The target was a DUF600 family protein from Salinimonas sediminis.

Target sequence: MNTMEKQIEILNKLANIMIESYNYKYHKLVCNFELDLEDESVGQEFYSVYDGRRSNLLLDDPDWIVSDLIFDLQNEMYLHTGGRWNAFTLTILQNGESSTDFKYG

Starting binder sequence: SPPPLAEVRYETTVPIDFEALVKLVERLEEVLEEEYGLDVELGVFFFPKKDGTLDLIITVWVFEGPATENATPEVVKEIVEDIIEDVIEEIEAQ

Predicted structure:
Amino acid sequence: MNTMEKQIEILNKLANIMIESYNYKYHKLVCNFELDLEDESVGQEFYSVYDGRRSNLLLDDPDWIVSDLIFDLQNEMYLHTGGRWNAFTLTILQNGESSTDFKYG
Amino acid sequence: SPPPLAEVRYETTVPIDFEALVKLVERLEEVLEEEYGLDVELGVFFFPKKDGTLDLIITVWVFEGPATENATPEVVKEIVEDIIEDVIEEIEAQ
């Protein structure tokens, strides 16, 4: 599996966890991830937005695999681009479309 | 949409425990919204760490409503901070 295929696989796993963690109406679902390379930790925030109001959520991740997925994604993108982002937002719209936003620095 | 009446940011470190985190978030929402009748948005940002602890950043945005009709932002912030501390203690005692 090449690095682009691995990135897509990781993004799909993250999106599926988000969708499976919330079963109510939304205009969008948002996960914000923040990497702390010194502590080797991944900060996370998950919420829905409906009618302009956010509701806090938690990813259904009792085995704590999301942090590993985020580090794997960062490494695959580093191998592909040479850059290392330190923050990442994954958004899923009510129509099923998704978007990513990576912050370098 | 109107700006919040108050914004509370509370930082703490707790033992890493997924079930406890779920209970904390659910209980915090219950106390803020159902017991105190506050109109809130909640933000929970956390870092699970290798040392077995979780750094937790709780943000509560409180909007004007019946429960805050005659309250100042300072009083609302103090009440919310007390609620957050009490809920954390309740969950950790379980």
């Amino acid at each position: 599996m090449n690095t682009m295929e691995k990135q897509i696989e990781i993004l799909n796993k993250l999106a599926n966890i988000m969708i499976e963690s919330y079963n109510y109406k939304y205009h969008k679902l948002v996960c914000n991830f923040e990497l702390d390379l010194e502590d080797e930790s991944v900060g996370q925030e998950f919420y829905s937005v409906y009618d302009g109001r956010r509701s806090n959520l938690l990813l259904d991740d009792p085995d704590w695999i999301v942090s590993d997925l985020i580090f794997d994604l960062q490494n695959e993108m580093y191998l592909h681009t040479g850059g290392r982002w330190n923050a990442f937002t994954l958004t899923i719209l009510q129509n099923g479309e998704s978007s990513t936003d990576f912050k370098y620095g | 949409s109107p700006p919040p009446l108050a914004e509370v940011r509370y930082e703490t470190t707790v033992p890493i425990d997924f079930e406890a985190l779920v209970k904390l978030v659910e209980r915090l929402e219950e106390v803020l919204e159902e017991e105190y009748g506050l109109d809130v948005e909640l933000g929970v940002f956390f870092f699970p760490k290798k040392d077995g602890t979780l750094d937790l950043i709780i943000t509560v945005w409180v909007f004007e409503g019946p429960a805050t009709e005659n309250a100042t932002p300072e009083v609302v912030k103090e009440i919310v901070e007390d609620i957050i501390e009490d809920v954390i203690e309740e969950i950790e005692a379980q």

All structures and binding effects described here were predicted by computation, and none was measured in a laboratory.

## Step 1

The model said F18D+E41N+F46N+K50D greatly weakened the interface. It could not place the variant reliably, so only the old contacts could be read. The binder's Phe18 had rested against target Asp60, Asp61, Pro62 and Trp64, and its Phe46 against target Gln44 and Trp64. Its Glu41 and Lys50 had formed salt bridges with target Arg53 and Glu40, respectively. Removing aromatic rings while putting aspartates beside acidic residues was a plausible cause, though no single change could be blamed. The starting sequence remained the best design so far.

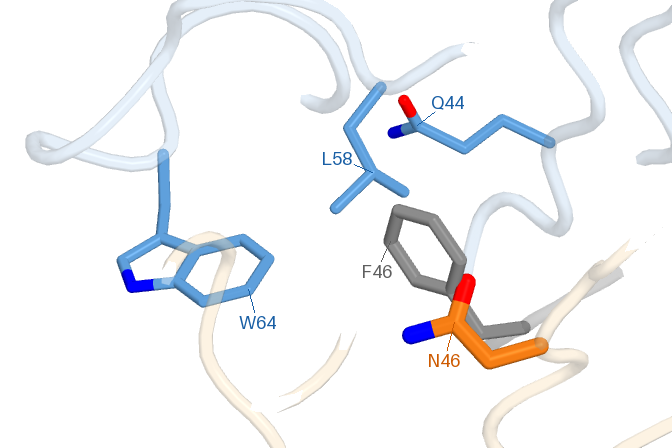
F46N near target Gln44, Leu58 and Trp64, with the variant laid onto the earlier pose; close-ups show the old side chain in gray, the new one in orange and target residues in blue. Dashes in these pictures mark polar contacts in a single prediction; the text goes by what most predictions agree on, which may be fewer bonds.

## Step 2

According to the structural model, L21Y+G43D sharply decreased binding. In the binder's first helix, Leu21 had packed against target Leu58, which tyrosine only grazed, and neighboring Val22 and Val25 lost that contact too. On the binder's second strand, Asp43 gained a salt bridge to target Arg54 but pressed against the like charge of target Glu45. Repulsion and poorer helix packing may both have contributed. Neither change was kept.

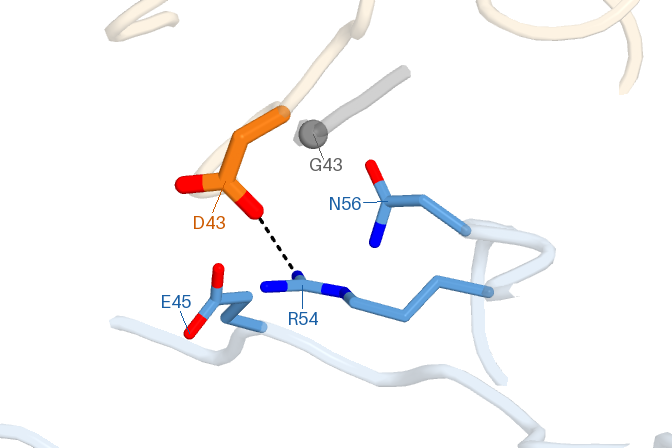
G43D with target Glu45, Arg54 and Asn56.

## Step 3

When D17I+E41M was introduced, predicted binding held about steady. Binder loop position 17 only brushed target Trp64 with either side chain. The binder's Met41 still lay against target Arg54, but lacked glutamate's salt bridge to target Arg53 and its hydrogen bond to the Arg54 backbone. Those polar contacts seemed dispensable, perhaps because water competes well for charged groups at a protein surface. The starting design stayed in place.

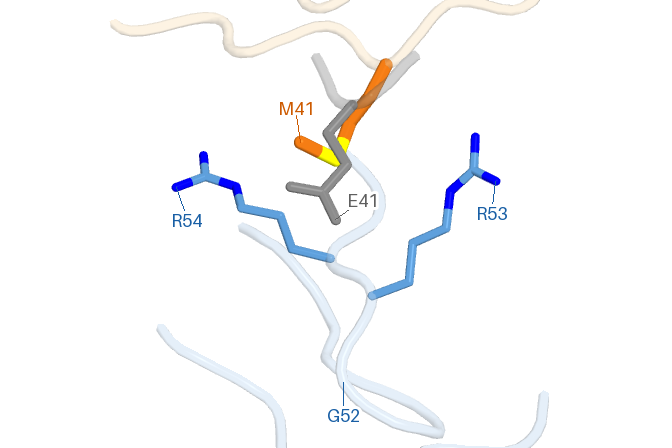
E41M beside target Gly52, Arg53 and Arg54.

## Step 4

F18Y+F45V+K49N+L54V was a large predicted loss for binding. The binder's Phe45 had covered target Glu34, Gly43, Gln44 and Glu45, whereas valine reached only Gly43 and Glu45. Shortening Leu54 on the binder's third strand removed its contact with target Trp64, and binder Asn49 found no lasting partner. Binder Tyr18 stayed on the target loop and hydrogen-bonded to the Leu59 backbone, although it left Trp64. Lost packing may have outweighed that new bond, and the set was dropped.

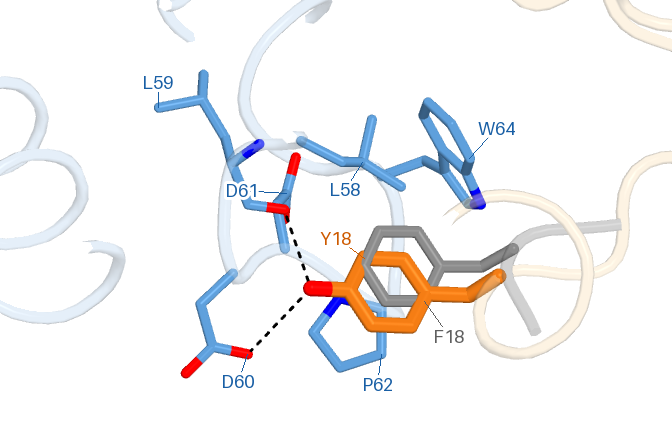
F18Y against target Leu58 through Pro62 and Trp64.

## Step 5

Against the target, V22K+L54I made for a better predicted binder. The binder's Ile54 kept the contact leucine had made with target Trp64, while its Lys22 touched target Leu58 less than valine had. Binder Phe46 now reached Leu58. Isoleucine's branched side chain generally suits a strand, and lysine suits a helix better than valine does, but the contacts did not clearly explain the gain. This variant became the best design so far.

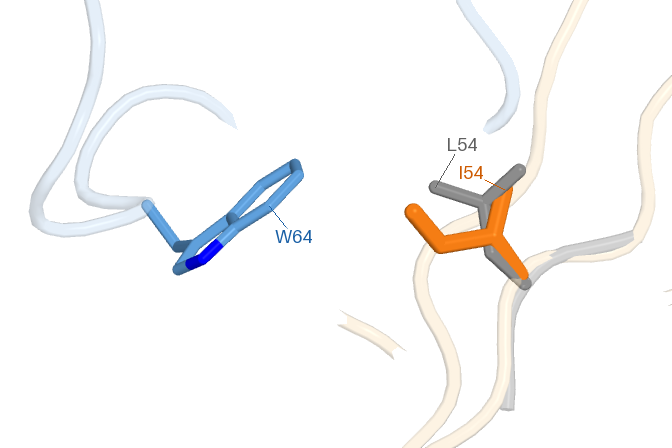
L54I next to target Trp64.

## Step 6

The model said F18I+V25L+V40P+E41I weakened the interface. The binder's Phe18 had spanned target Leu59 through Pro62 as well as Trp64, but isoleucine reached only Trp64, which binder Ile16 and Ile54 no longer packed against. Binder Leu25 still met target Leu58, and binder Pro40 preserved the backbone hydrogen bond to target Arg53. Binder Ile41 kept its packing but lost the polar contacts. Since step 3 had tolerated that loss, the missing ring at 18 looked the likelier cause. The step 5 design was retained.

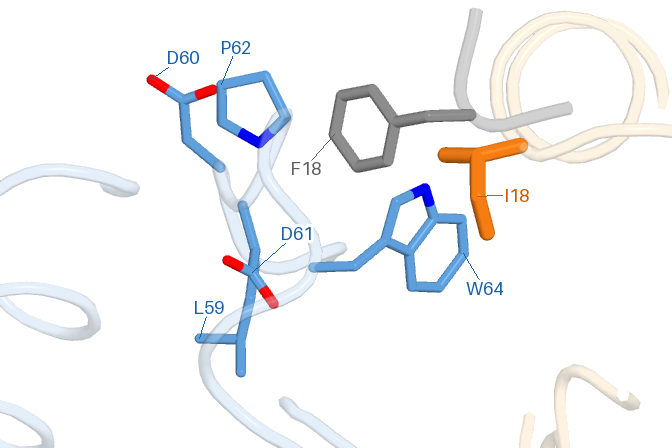
F18I with target Leu59, Asp60, Asp61, Pro62 and Trp64.

## Step 7

According to the structural model, G43N+F46S greatly decreased binding. The binder's Ser46 kept the backbone-to-backbone hydrogen bond with target Gln44, but gave up the ring's packing on Gln44 and Leu58. Binder Asn43 added hydrogen bonds to target Glu45 and Arg54, while binder Trp61 came away from Arg54. The new bonds apparently could not pay for the lost packing, and asparagine may also have crowded a space that had held only glycine. Both changes were discarded.

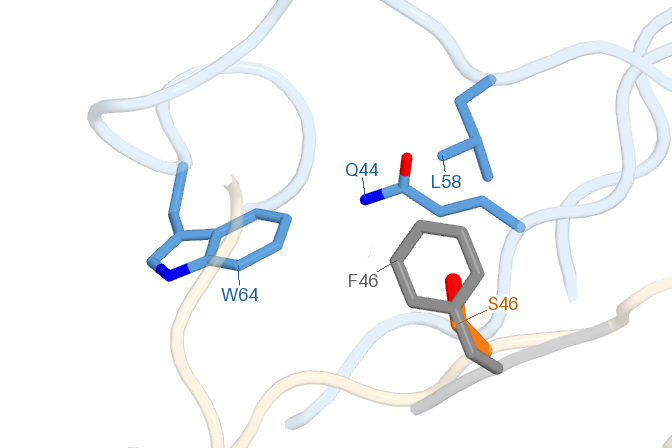
F46S near target Gln44, Leu58 and Trp64.

## Step 8

With L42W+F46Y introduced, predicted binding was roughly steady. The binder's Tyr46 preserved the backbone pairing and ring contacts, reached target Trp64, and added hydrogen bonds to target Gln44 and the Leu59 backbone. Binder Trp42 packed on target Asn56 as leucine had and made a backbone hydrogen bond to it, while binder Val44 lost its own. Position 46 seemed to accept a polar group carried on a ring. The best design so far did not change.

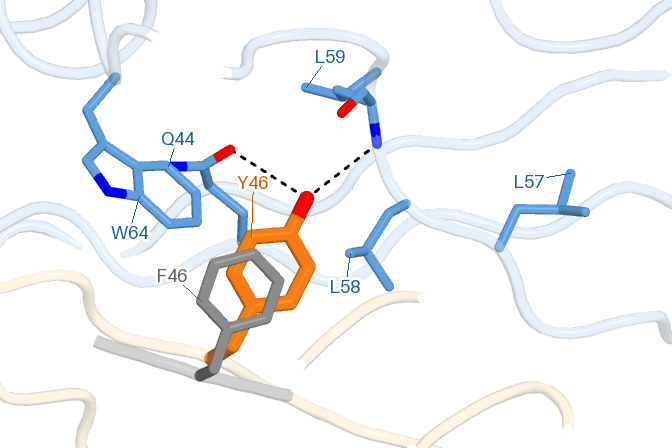
F46Y among target Gln44, Leu57, Leu58, Leu59 and Trp64.

## Step 9

D39W+F63E was about binding-neutral in the prediction. Both binder positions had engaged target Arg53, Asp39 through a salt bridge and Phe63 through packing. Trp39 made no persistent contact, and Glu63 barely reached the arginine despite its complementary charge. This suggested that these contacts with Arg53 contributed little. The pair was not carried forward.

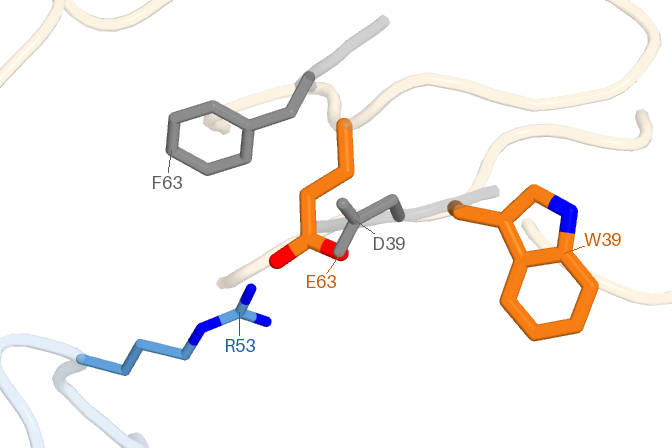
D39W and F63E around target Arg53.

## Step 10

Against the target, F45W+F46H made for an essentially unchanged predicted binder. The binder's Trp45 extended phenylalanine's footprint to target Asn32 and Phe33 and hydrogen-bonded to target Glu45. Binder His46 kept the pairing with target Gln44 and traded contact with target Leu58 for Trp64, which binder Ile16 left. Both rings appeared to fit, but the broader coverage brought no clear benefit. The step 5 design stood.

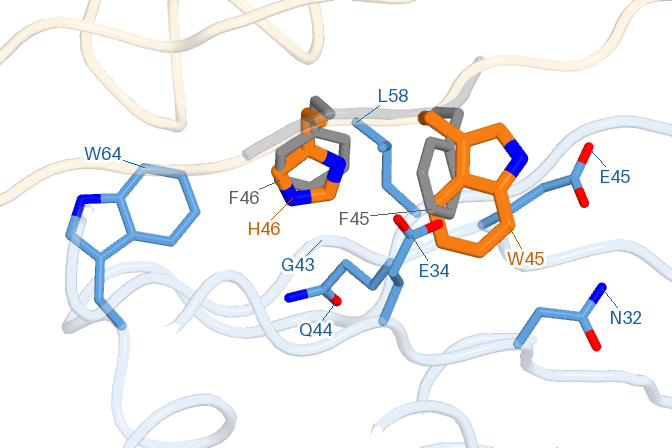
F45W and F46H with target Asn32, Glu34, Gly43, Gln44, Glu45, Leu58 and Trp64.

## Step 11

The model said F18Y+E41A left the interface about as strong as before. The binder's Tyr18 lay against target Leu58, Asp61, Pro62 and Trp64 and hydrogen-bonded to the Leu59 backbone. Binder Ala41 gave up nearly all of glutamate's contact with target Arg53 and Arg54, again suggesting that this side chain mattered little. Tyrosine's tolerance here pointed toward the other changes as the trouble in step 4. Neither change was adopted.

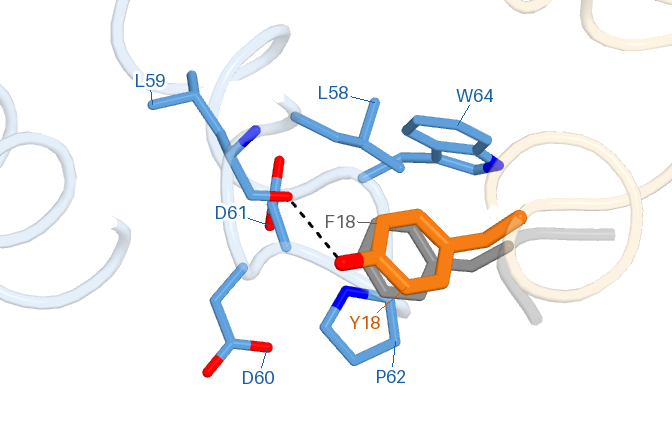
F18Y beside target Leu58 through Pro62 and Trp64.

## Step 12

According to the structural model, L21R+F45V decreased binding by a wide margin. The binder's Arg21 packed on target Trp64 instead of Leu58, and binder Phe18 lost its contacts with target Asp61 and Trp64. As in step 4, binder Val45 no longer reached target Glu34 or Gln44. A displaced Phe18 and thinner coverage of the target's strands were both plausible causes, and the variant was set aside.

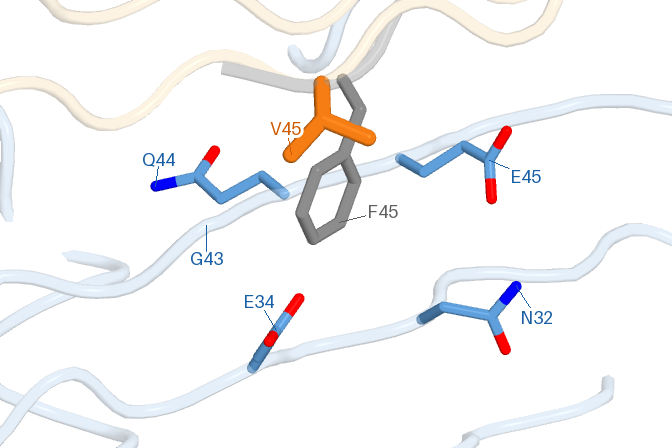
F45V over target Asn32, Glu34, Gly43, Gln44 and Glu45.

## Step 13

Introducing F18L+K49E gave much looser predicted binding. Like isoleucine earlier, the binder's Leu18 touched target Trp64 but missed the stretch from Leu59 to Pro62, and binder Ile16 and Ile54 also came off Trp64. Lys49, on the binder's second strand, had been loosely near target Asp39, so glutamate there brought like charges together. Hydrophobicity alone seemed insufficient at 18, although repulsion could have shared the blame. The step 5 design remained the reference.

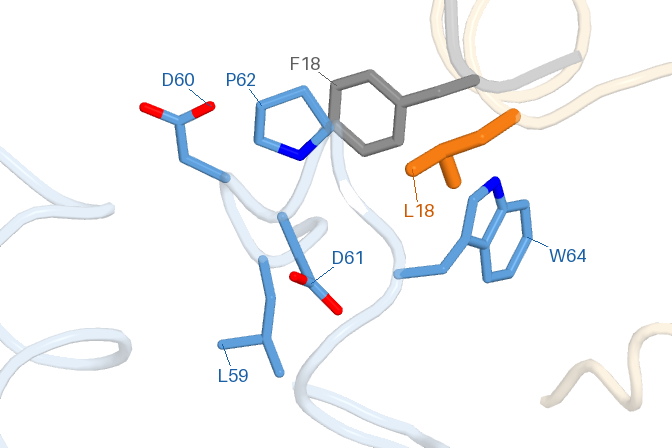
F18L near target Leu59, Asp60, Asp61, Pro62 and Trp64.

## Step 14

I16V+E29H+F45N+F63Q was a predicted loss for binding. The binder's Val16 still packed on target Trp64. Its His29 lost a marginal contact with target Asn56, and its Gln63 did not hold target Arg53. Binder Asn45 hydrogen-bonded to the backbone of target Gln44 but packed only on Glu45. Because replacing Phe63 had been tolerated in step 9, the smaller footprint at 45 was the more likely explanation. None of these changes was kept.

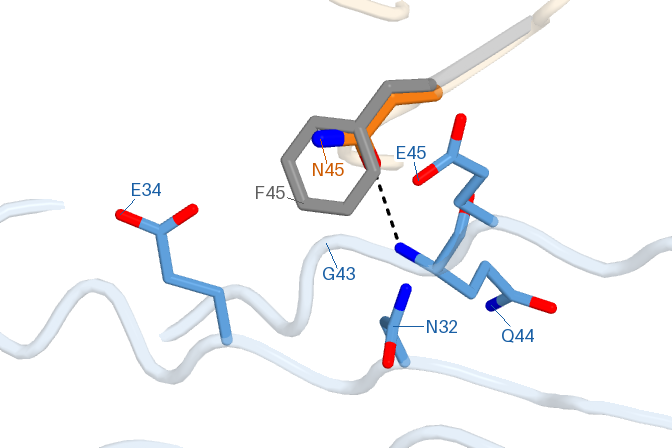
F45N with target Asn32, Glu34, Gly43, Gln44 and Glu45.

## Step 15

Against the target, V25F+F47W made for a stronger predicted binder. In the binder's first helix, Val25 had touched only target Leu58, whereas phenylalanine also reached Asn56 and Leu57. On the second strand, binder Trp47 kept the packing on target Glu34, Val42 and Gly43, exchanged Asp36 for Ser41, and hydrogen-bonded to the Glu34 backbone. Tryptophan offers a broad ring with a hydrogen-bond donor that phenylalanine lacks, but either change could have supplied the gain. This became the best design so far.

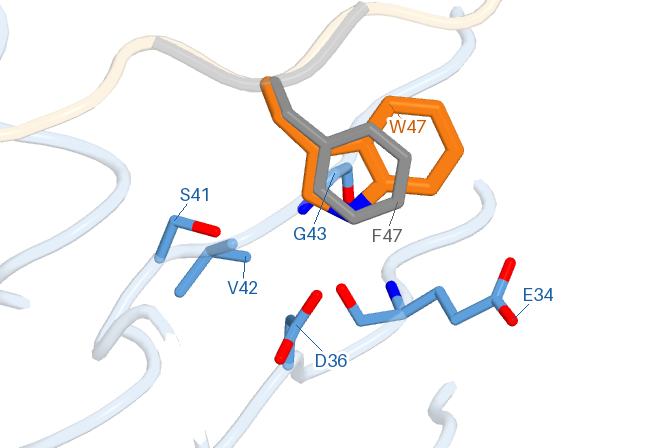
F47W against target Glu34, Asp36, Ser41, Val42 and Gly43.

## Step 16

The model said F25M+G43S+F45W+F46H strengthened the interface. The binder's small, uncharged Ser43 hydrogen-bonded to target Glu45. So did binder Trp45, which also added target Phe33 to its footprint. Binder His46 kept its contacts with target Gln44 and Leu58, reached Trp64 and gained a hydrogen bond to the Gln44 backbone. Binder Met25 drew back to target Leu58 alone. F45W+F46H had been neutral in step 10, so the gain probably depended on Ser43, Met25 or the Trp47 already present. All four changes were carried forward into the new best design so far.

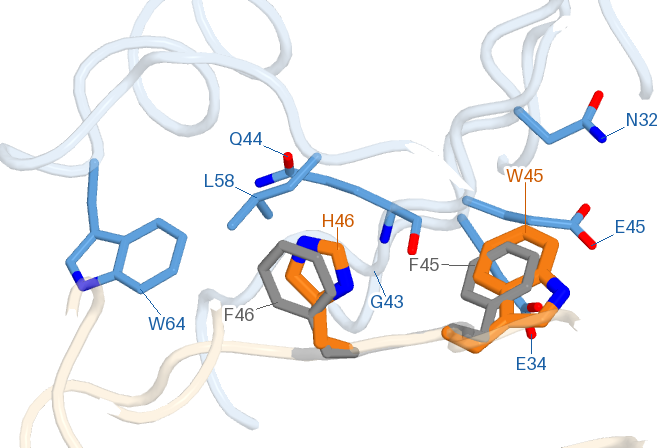
F45W and F46H among target Asn32, Glu34, Gly43, Gln44, Glu45, Leu58 and Trp64.

## Step 17

According to the structural model, F18L+D39P+L42Y+S43Y steeply decreased binding. The binder's Leu18 only skimmed target Leu58 and Asp61, where phenylalanine had covered the loop. Binder Tyr43 packed on target Arg54 and gave up serine's bond to target Glu45, while binder Tyr42 stayed on target Asn56. Binder Pro39 lost the salt bridge to target Arg53, and binder Val40 and Glu41 lost their polar contacts with Arg53 and Arg54. Bulk at 43 or proline at 39 may have distorted the strand, compounding the loss of the ring at 18. The step 16 design was retained.

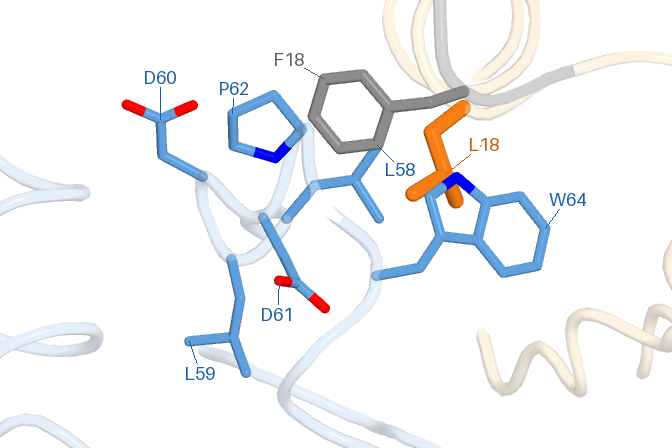
F18L beside target Leu58 through Pro62 and Trp64.

## Step 18

When D39N+V44I was introduced, predicted binding stayed about level. The binder's Asn39 replaced the salt bridge to target Arg53 with a hydrogen bond. Binder Ile44 kept its backbone hydrogen bond to target Asn56 and added packing there, while binder Leu42 left Asn56 and binder His46 left target Leu58. These small exchanges appeared to balance, and the changes were not kept.

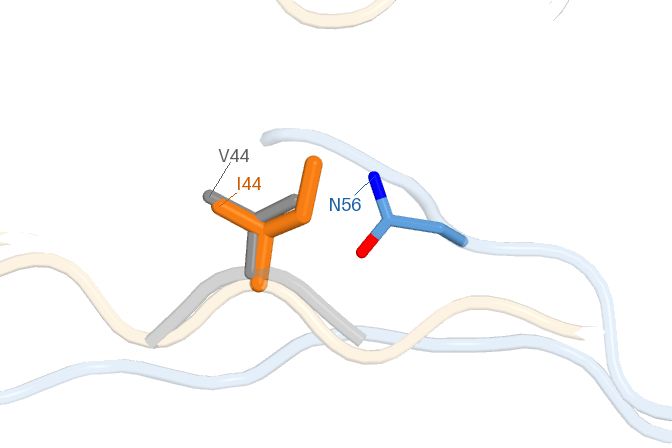
V44I next to target Asn56.

## What the predictions favored

The best design overall came from step 16 and carried V22K+V25M+G43S+F45W+F46H+F47W+L54I. Its predicted binding was far better than that of the starting design, and its interface was modelled with confidence.

Final sequence: SPPPLAEVRYETTVPIDFEALKKLMERLEEVLEEEYGLDVELSVWHWPKKDGTIDLIITVWVFEGPATENATPEVVKEIVEDIIEDVIEEIEAQ

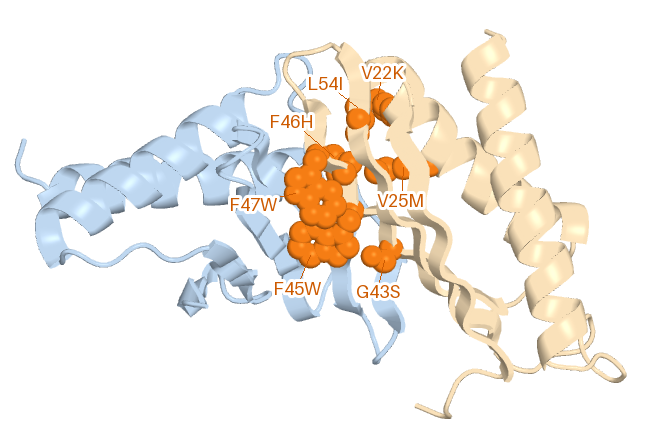
The whole final complex, with the target in pale blue, the binder in pale orange and the side chains that differ from the start as orange spheres.

The predictions favored a binder whose second strand made backbone hydrogen bonds to target Gln44, Asn56 and Arg53 and carried rings at positions 45 through 47. Binder position 45 suited phenylalanine or tryptophan, spread over target Glu34 and Gly43 through Glu45. Position 46 accepted phenylalanine, tyrosine or histidine near target Gln44, Leu58 and Trp64. Tryptophan at 47, bonded to the target's Glu34 backbone, belonged to the best combination.

On the binder's first helix, position 18 called for phenylalanine or tyrosine against target Leu58 through Pro62 and Trp64. Leucine at binder position 21 and methionine or phenylalanine at 25 suited the area around target Leu58, as did isoleucine at 54 beside target Trp64. Binder position 43 did best small and uncharged, with serine able to bond to target Glu45. The binder side chains at 39, 41 and 63, facing target Arg53, appeared more forgiving.

The changes to avoid, all seen only in combinations, were non-aromatic residues at binder positions 18, 45 and 46, tyrosine or arginine at 21, anything larger than serine at 43, and acidic side chains close to the target's own acids. Throughout, new hydrogen bonds and salt bridges did not rescue predicted binding when a ring was removed from 18, 45 or 46, or when position 43 was enlarged too far.